# Designing a minibinder against bacterial serine acetyltransferase

The target is bacterial serine acetyltransferase.

Target sequence: MARWMEMLRRDRGTEPAPAGDFVWLLVRRPEFRNLFYHRIGRDKRLGTKALLEIAKLFYRPLESLYIFTEDIGPGCFIQHGFSTGIGARRIGENFWVNQQVSIGYSGVDDCPTIGNNVSIKAGAIVIGDITIGDNAVVGAGAVVTKSVPPNCTVVGVPARVVKRDGADVREELG

Starting binder sequence: SSREELEKFLIKVIAYLAVVFLADENGGEITPEQEQFLISLMNMAEVGSDEEARRAVEDYRASQ

Folding the sequences together gives this model.
């Protein structure tokens, strides 16, 4: 929730009121609705499913944003989100993803495992049975087909390490 | 009016779904801070009371 509230503060120029800003997110940000409905959809009770479908009639989700990953940790932030597909095996805490990102399969049961505090920037492609380590940053437009160690920033096609533990480097992935 | 009643109904739907959402984000638990947030949401809408918000949280917990 913190990143969602920070985004609202920047857009509105005022300190957020928690309840009002939650309603504002639902009304103004379709990409938040996708996350909202995704988490609720894990509840299989018929009453909840019925209420969920009622809400979707009035507050449509972003049509081009697909969340297939069931297990997503707290603090997920989807910035803009259009044309993004999220098909990891599991995602940790504080995941940050932009628009036009493809996270998914290269084959059967062949999808990434994503750690905590990972950021995946606009236009990135992350595919295969690989691990994206904690605190990793996948740069805009990067194509990642190999595991990324923790605390690394990767960029380019194919992706290579340009930062490790806060220091600038030039390293190939695995 | 029927429009006003529809809006009140939708706000209650959203408040309940917010309980489910926040609980899922916290591994199935509702914190005191989240309960206070839901009370504020219901009060802002003028459609519920503190008691309705607390009841919604209790109903969610009981259904787990």

All structures and binding outcomes here come from computer prediction, not from measurement.

## 1. What do V13F and A18K do?

In the binder's first helix, V13 rests against target L51 and A18 against target F22. With both replaced, the modelled interaction gets much weaker, so the starting design remains the parent sequence, meaning the best so far. The mutant has no reliable predicted placement. Phenylalanine may crowd its site, or lysine may bring a long, charged side chain against a nonpolar ring.

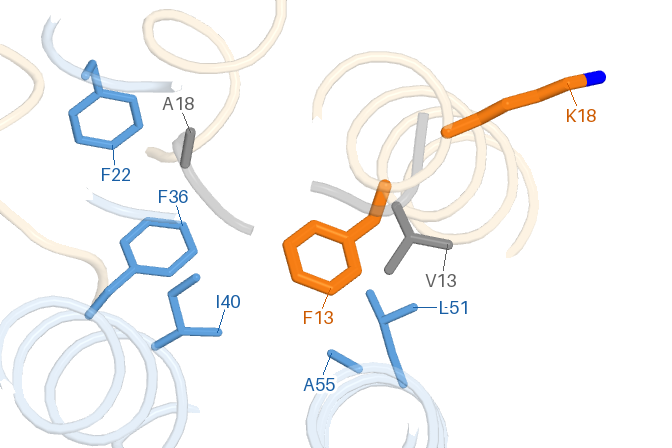
V13F and A18K near target F22, F36, I40, L51 and A55, with old side chains gray, new ones orange and target residues blue. The close-ups each come from a single predicted structure, whose polar contacts are dashed; the text counts only contacts that most of the models share.

## 2. How does the binder respond to A18D and L41M?

Binder A18 contacts target F22, while L41, in the second helix, only grazes target A19 and V23. The pair makes the modelled interaction much weaker and is discarded. How the mutant sits is uncertain. Burying aspartate's charge against F22 is a plausible cause, though methionine may contribute.

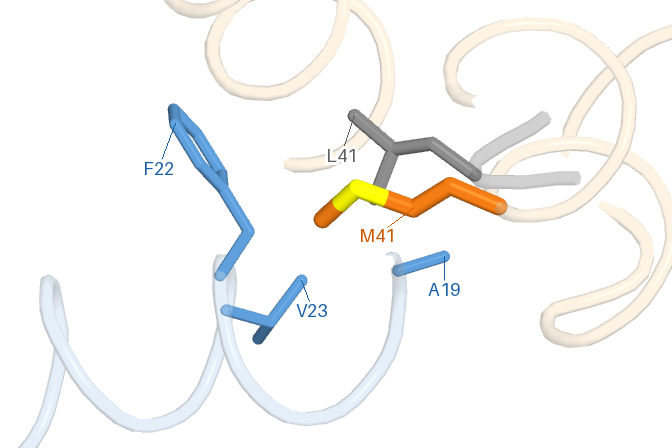
L41M, overlaid on the parent's pose, with target A19, F22 and V23.

## 3. Does Q64R make a difference?

Q64, the binder's terminal residue, brushes target D43 and R45. The modelled interaction is essentially unchanged, and glutamine stays. Arginine finds no consistent partner, perhaps because the chain end is too mobile to hold a charge pair with D43.

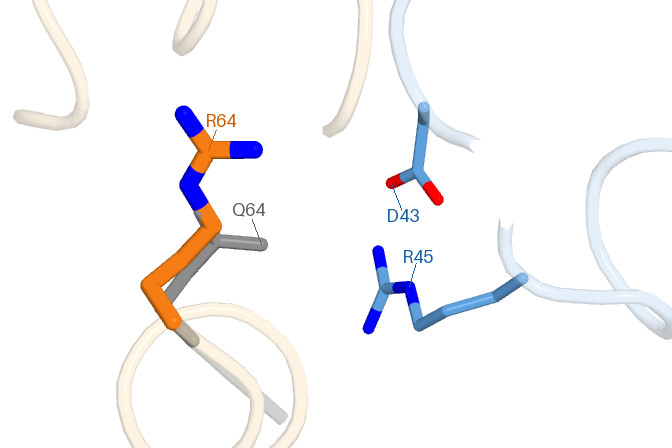
Q64R beside target D43 and R45.

## 4. What happens with D24Q and E25I?

These acids lie late in the binder's first helix. D24 forms salt bridges with target R39 and R42. E25 pairs with R39, touches target P74 and hydrogen-bonds to the backbone of target G75.

Replacing them gives a weaker modelled interaction, so both acids are retained. Q24 scarcely reaches the arginines, and I25 merely leans on R39. Binder I14 and F21 also lose some packing. Neutral side chains cannot form salt bridges, which probably explains the decline.

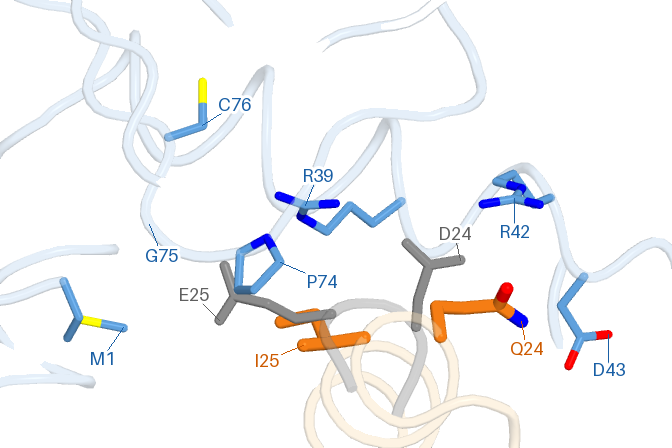
D24Q and E25I with target residues including R39, R42, P74 and G75.

## 5. What comes of V20P and F37G?

Binder V20, in the first helix, meets target I40, D43 and T48. F37, in the second, covers target P18, A19 and F22. The modelled interaction gets weaker, and the parent sequence stands. No dependable bound arrangement emerges. Proline disrupts helical hydrogen bonding, while glycine removes the aromatic ring and loosens the backbone, so either could be responsible.

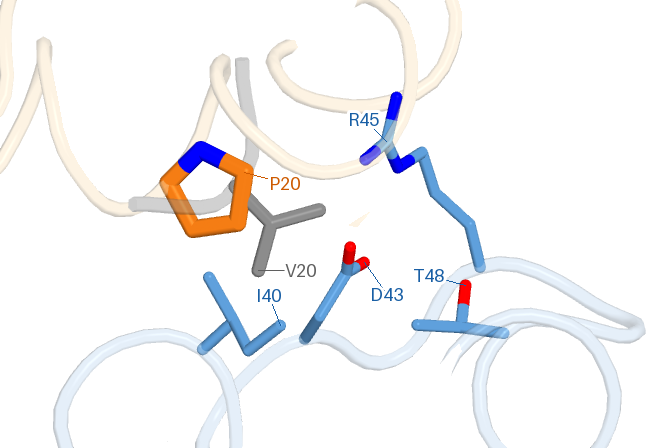
V20P with target I40, D43, R45 and T48.

## 6. What is the effect of Q36K and V47P?

Binder Q36 lies in the second helix and V47 in the following loop, and neither touches the target consistently. Together the substitutions make the modelled interaction stronger, and this mutant becomes the parent sequence.

The new residues also stay off the interface, but binder I14 and L41 now pack against target F22. Proline might stiffen the loop and help position the helices, although its effect cannot be separated from lysine's.

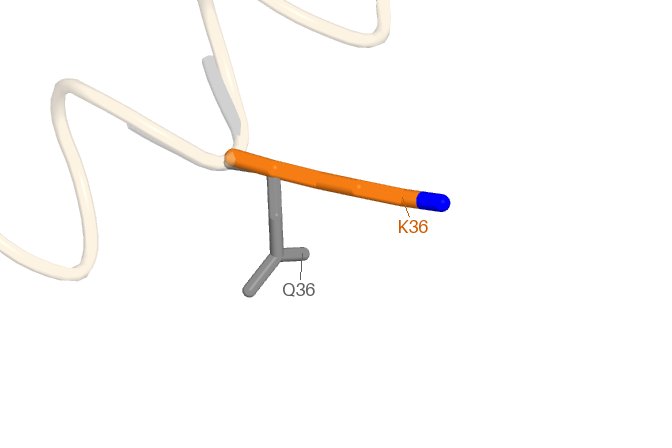
Q36K, with no target residue near enough to show.

## 7. How does V13I fare?

Binder V13 sits against target L51. With isoleucine there, the modelled interaction gets stronger, and V13I is carried forward. I13 keeps L51 and reaches target I54, which binder F9 stops contacting. The extra methylene probably fills this hydrophobic patch better, without the bulk of the phenylalanine tried earlier.

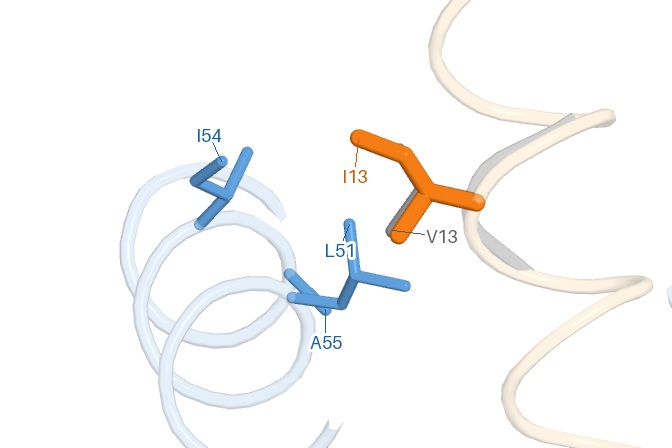
V13I with target L51, I54 and A55.

## 8. What follows from D24E and S63Q?

Binder D24 pairs with target R39 and R42, and S63, in the third helix, hydrogen-bonds to target R45. A much weaker modelled interaction results, and neither substitution is kept.

E24 retains the R42 salt bridge but not the one to R39, while Q63 touches R45 without a hydrogen bond. Binder L41 and M44 lose contact with target F22 and V23, respectively. The longer side chains may misplace their polar groups even though the charges are preserved.

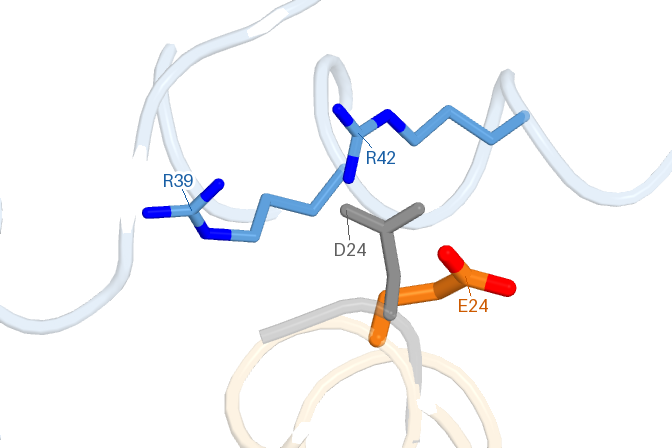
D24E with target R39 and R42.

## 9. What do S40F and Y60E change?

Binder S40, in the second helix, skims target A19. Y60, in the third, lies at the fringe of target D43 and R45. This mutant's modelled interaction is much weaker, so it is set aside.

F40 packs against A19, and E60 forms a salt bridge with R45 but sits near the negative D43. Binder L10, L41 and M44 each lose some packing. Charge repulsion or displacement by the new ring may outweigh the added contacts.

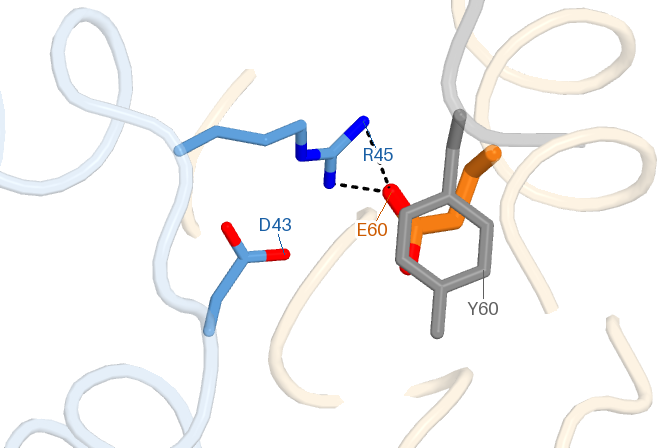
Y60E with target D43 and R45.

## 10. How do E51D and Y60F play out?

Both sites are in the binder's third helix, where E51 has no lasting target contact and Y60 lightly touches target D43 and R45. The modelled interaction becomes much weaker, leaving the parent sequence in place.

D51 remains off the interface and F60 rests on R45, while binder L10 loses target Y59. These contacts hardly explain so large a drop. Aspartate's poorer fit in helices or the missing tyrosine hydroxyl could matter.

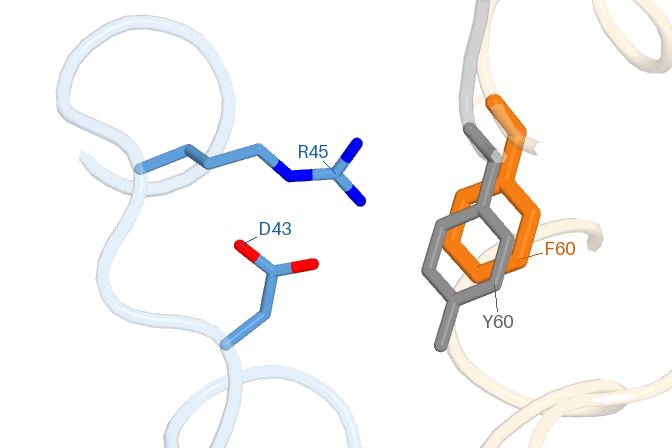
Y60F with target D43 and R45.

## 11. What does L6F do?

Binder L6, early in the first helix, lies against target F58. The substitution makes the modelled interaction weaker and is not adopted here. F6 still touches F58, so the contacts offer no clear explanation. An aromatic partner does not automatically favor an aromatic side chain.

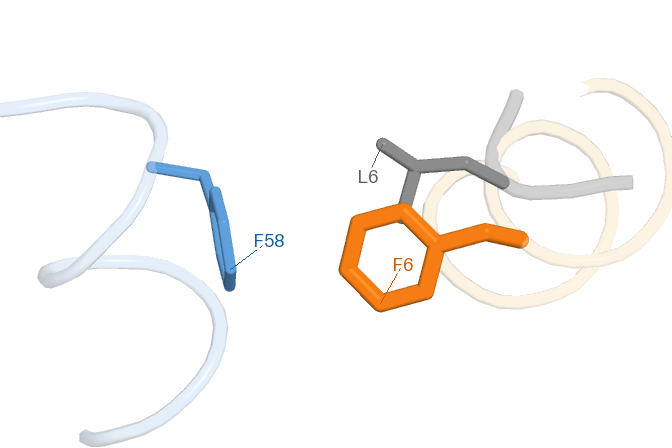
L6F beside target F58.

## 12. What happens when F21W accompanies D24E?

Binder F21 nestles among target M1, F22, F32, L35, F36, R39 and I40, while D24 pairs with target R39 and R42. The modelled interaction gets weaker, and both original residues remain.

W21 keeps most of those neighbors but loses L35. E24 again lacks the R39 salt bridge, though binder Y60 now packs against target R45. The repeated loss suggests that aspartate's length suits this arginine pair, and tryptophan may also fit the pocket less neatly.

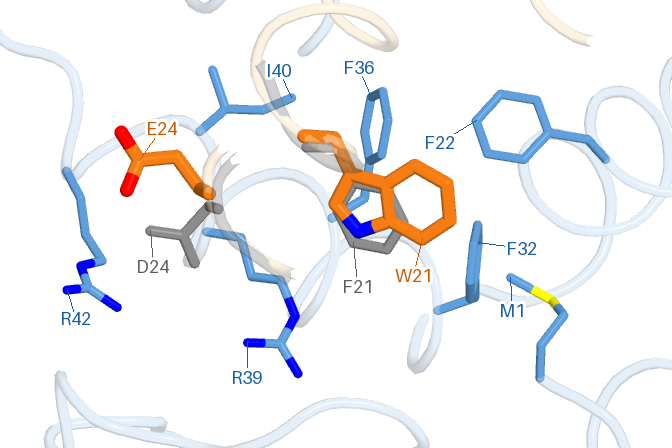
F21W and D24E with target residues including F22, F32, F36, R39 and R42.

## 13. What is the result of L10F, F21M and E25D?

Along the binder's first helix, L10 contacts target F58 and Y59, F21 fills the pocket around target F32 and F36, and E25 meets target R39 and P74. The modelled interaction turns much weaker, and the mutant is dropped.

Its position on the target cannot be predicted with confidence. Crowding at position 10, loss of the ring at 21 and shorter reach at 25 are all possible causes.

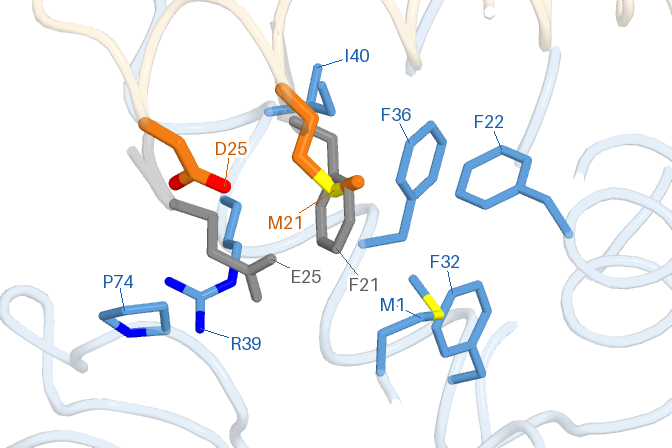
F21M and E25D with target residues including F22, F32, F36, R39 and P74.

## 14. Do I11L and A53V matter?

Neither binder I11, in the first helix, nor A53, in the third, makes steady target contact. The modelled interaction gets stronger, and both substitutions enter the parent sequence.

L11 reaches target V23, while V53 stays away from the target. Binder F21 loses target F22, and S63 loses its hydrogen bond to target R45. Leucine's branching may extend the hydrophobic interface, but valine could also help through the binder's own packing.

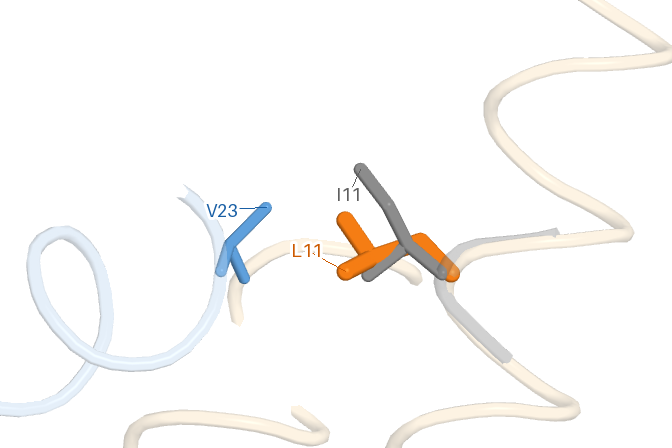
I11L beside target V23.

## 15. Where do Y16P, V20L and N26R lead?

In the binder's first helix, Y16 hydrogen-bonds to target R45 and T48 and packs against T48 and L51. V20 touches target I40, D43 and T48, and N26 has no regular partner. The modelled interaction is much weaker with these substitutions, and none is kept.

P16 retains only L51, L20 loses D43, and R26 gains no partner. Binder F21 regains target F22, but E25, L41 and M44 lose some packing. Proline may distort the main binding helix, though its effect is not isolated.

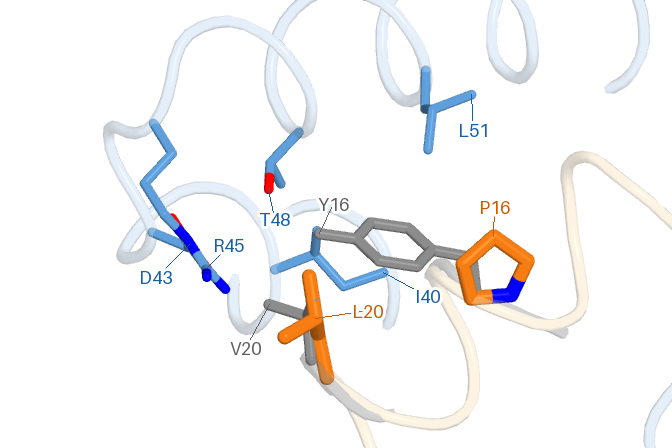
Y16P and V20L with target I40, D43, R45, T48 and L51.

## 16. How do L6F, Y16H and M42F act together?

Binder L6 contacts target F58, and Y16 engages target R45, T48 and L51. M42, in the second helix, has no steady target contact. The combination yields a stronger modelled interaction and becomes the parent sequence.

F6 keeps F58, H16 only grazes L51, and F42 stays off the interface. Binder F21 regains target F22, while V20 loses T48. The contacts do not readily account for the gain. Since L6F alone gave a weaker prediction in an earlier parent, the benefit may come from the other substitutions or from their combination. Tyrosine's hydrogen bonds appear dispensable here, which also points away from their loss as the main problem with the Y16P mutant.

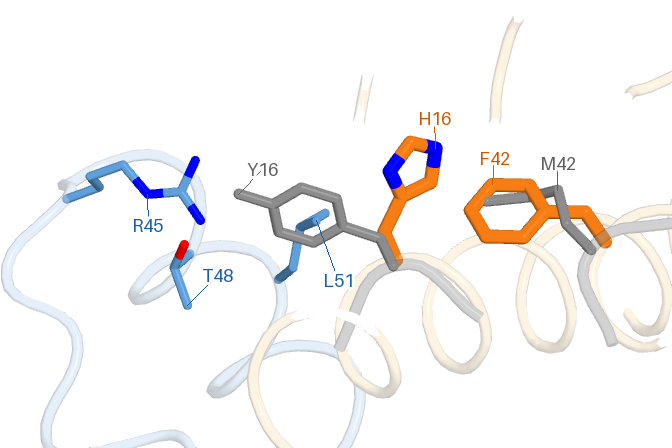
Y16H and M42F, with target R45, T48 and L51.

## 17. What does I13L change?

Binder I13 packs against target L51 and I54. The modelled interaction stays about the same, so isoleucine is retained. L13 additionally touches target A55, and binder V20 recovers target T48. These equally sized hydrophobic side chains seem to serve equally well, despite leucine's added contact.

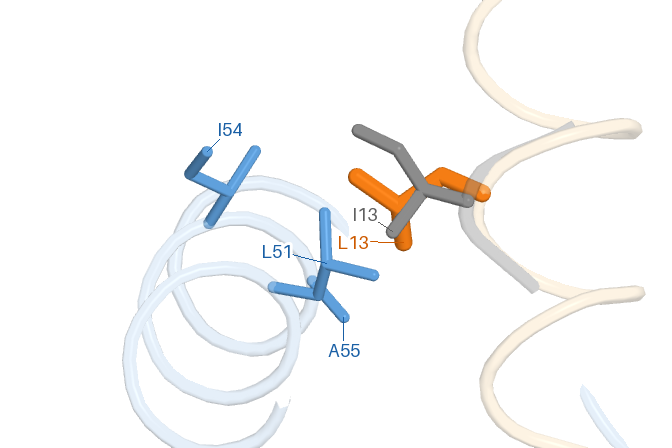
I13L with target L51, I54 and A55.

## What does this target want from a binder?

The best design is the mutant from step 16, carrying L6F, I11L, V13I, Y16H, Q36K, M42F, V47P and A53V. Its modelled interaction is much stronger than the starting design's, and its interface is predicted with confidence.

Final binder sequence: SSREEFEKFLLKIIAHLAVVFLADENGGEITPEQEKFLISLFNMAEPGSDEEVRRAVEDYRASQ

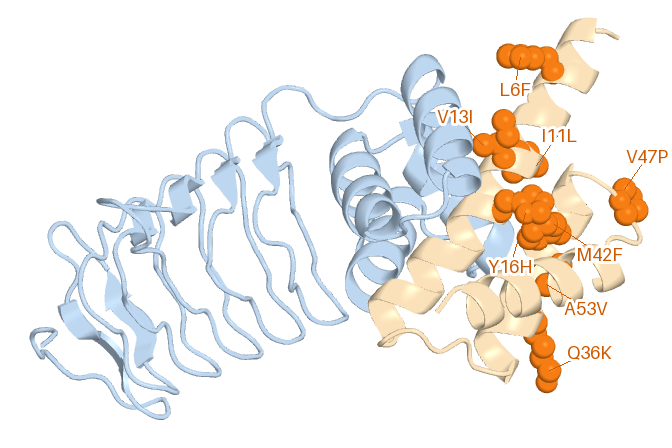
The final complex, with the target pale blue, the binder pale orange and side chains that differ from the start as orange spheres.

The predictions favor a first helix with a continuous hydrophobic face. Binder F6, L10 and I14 cover the target's F58, Y59 and L26, while L17 and V20 meet the region around target I40. Position 13 suits isoleucine or leucine against target L51 and I54. Small A18 fits beside target F22, and F21 fills the pocket around target F32 and F36. Binder L11, with F37, L41 and M44 from the second helix, covers the target stretch from P18 to V23.

At the polar edge, the predictions favor aspartate at binder position 24 and glutamate at 25, facing target R39 and R42. They argue against neutralizing these acids or changing their length, putting charge at 18, introducing proline into the first helix, and replacing F21 or Y60. These cautions come from combined substitutions, so individual blame is uncertain. Positions outside the interface also deserve attention, since they can shift the prediction without touching the target.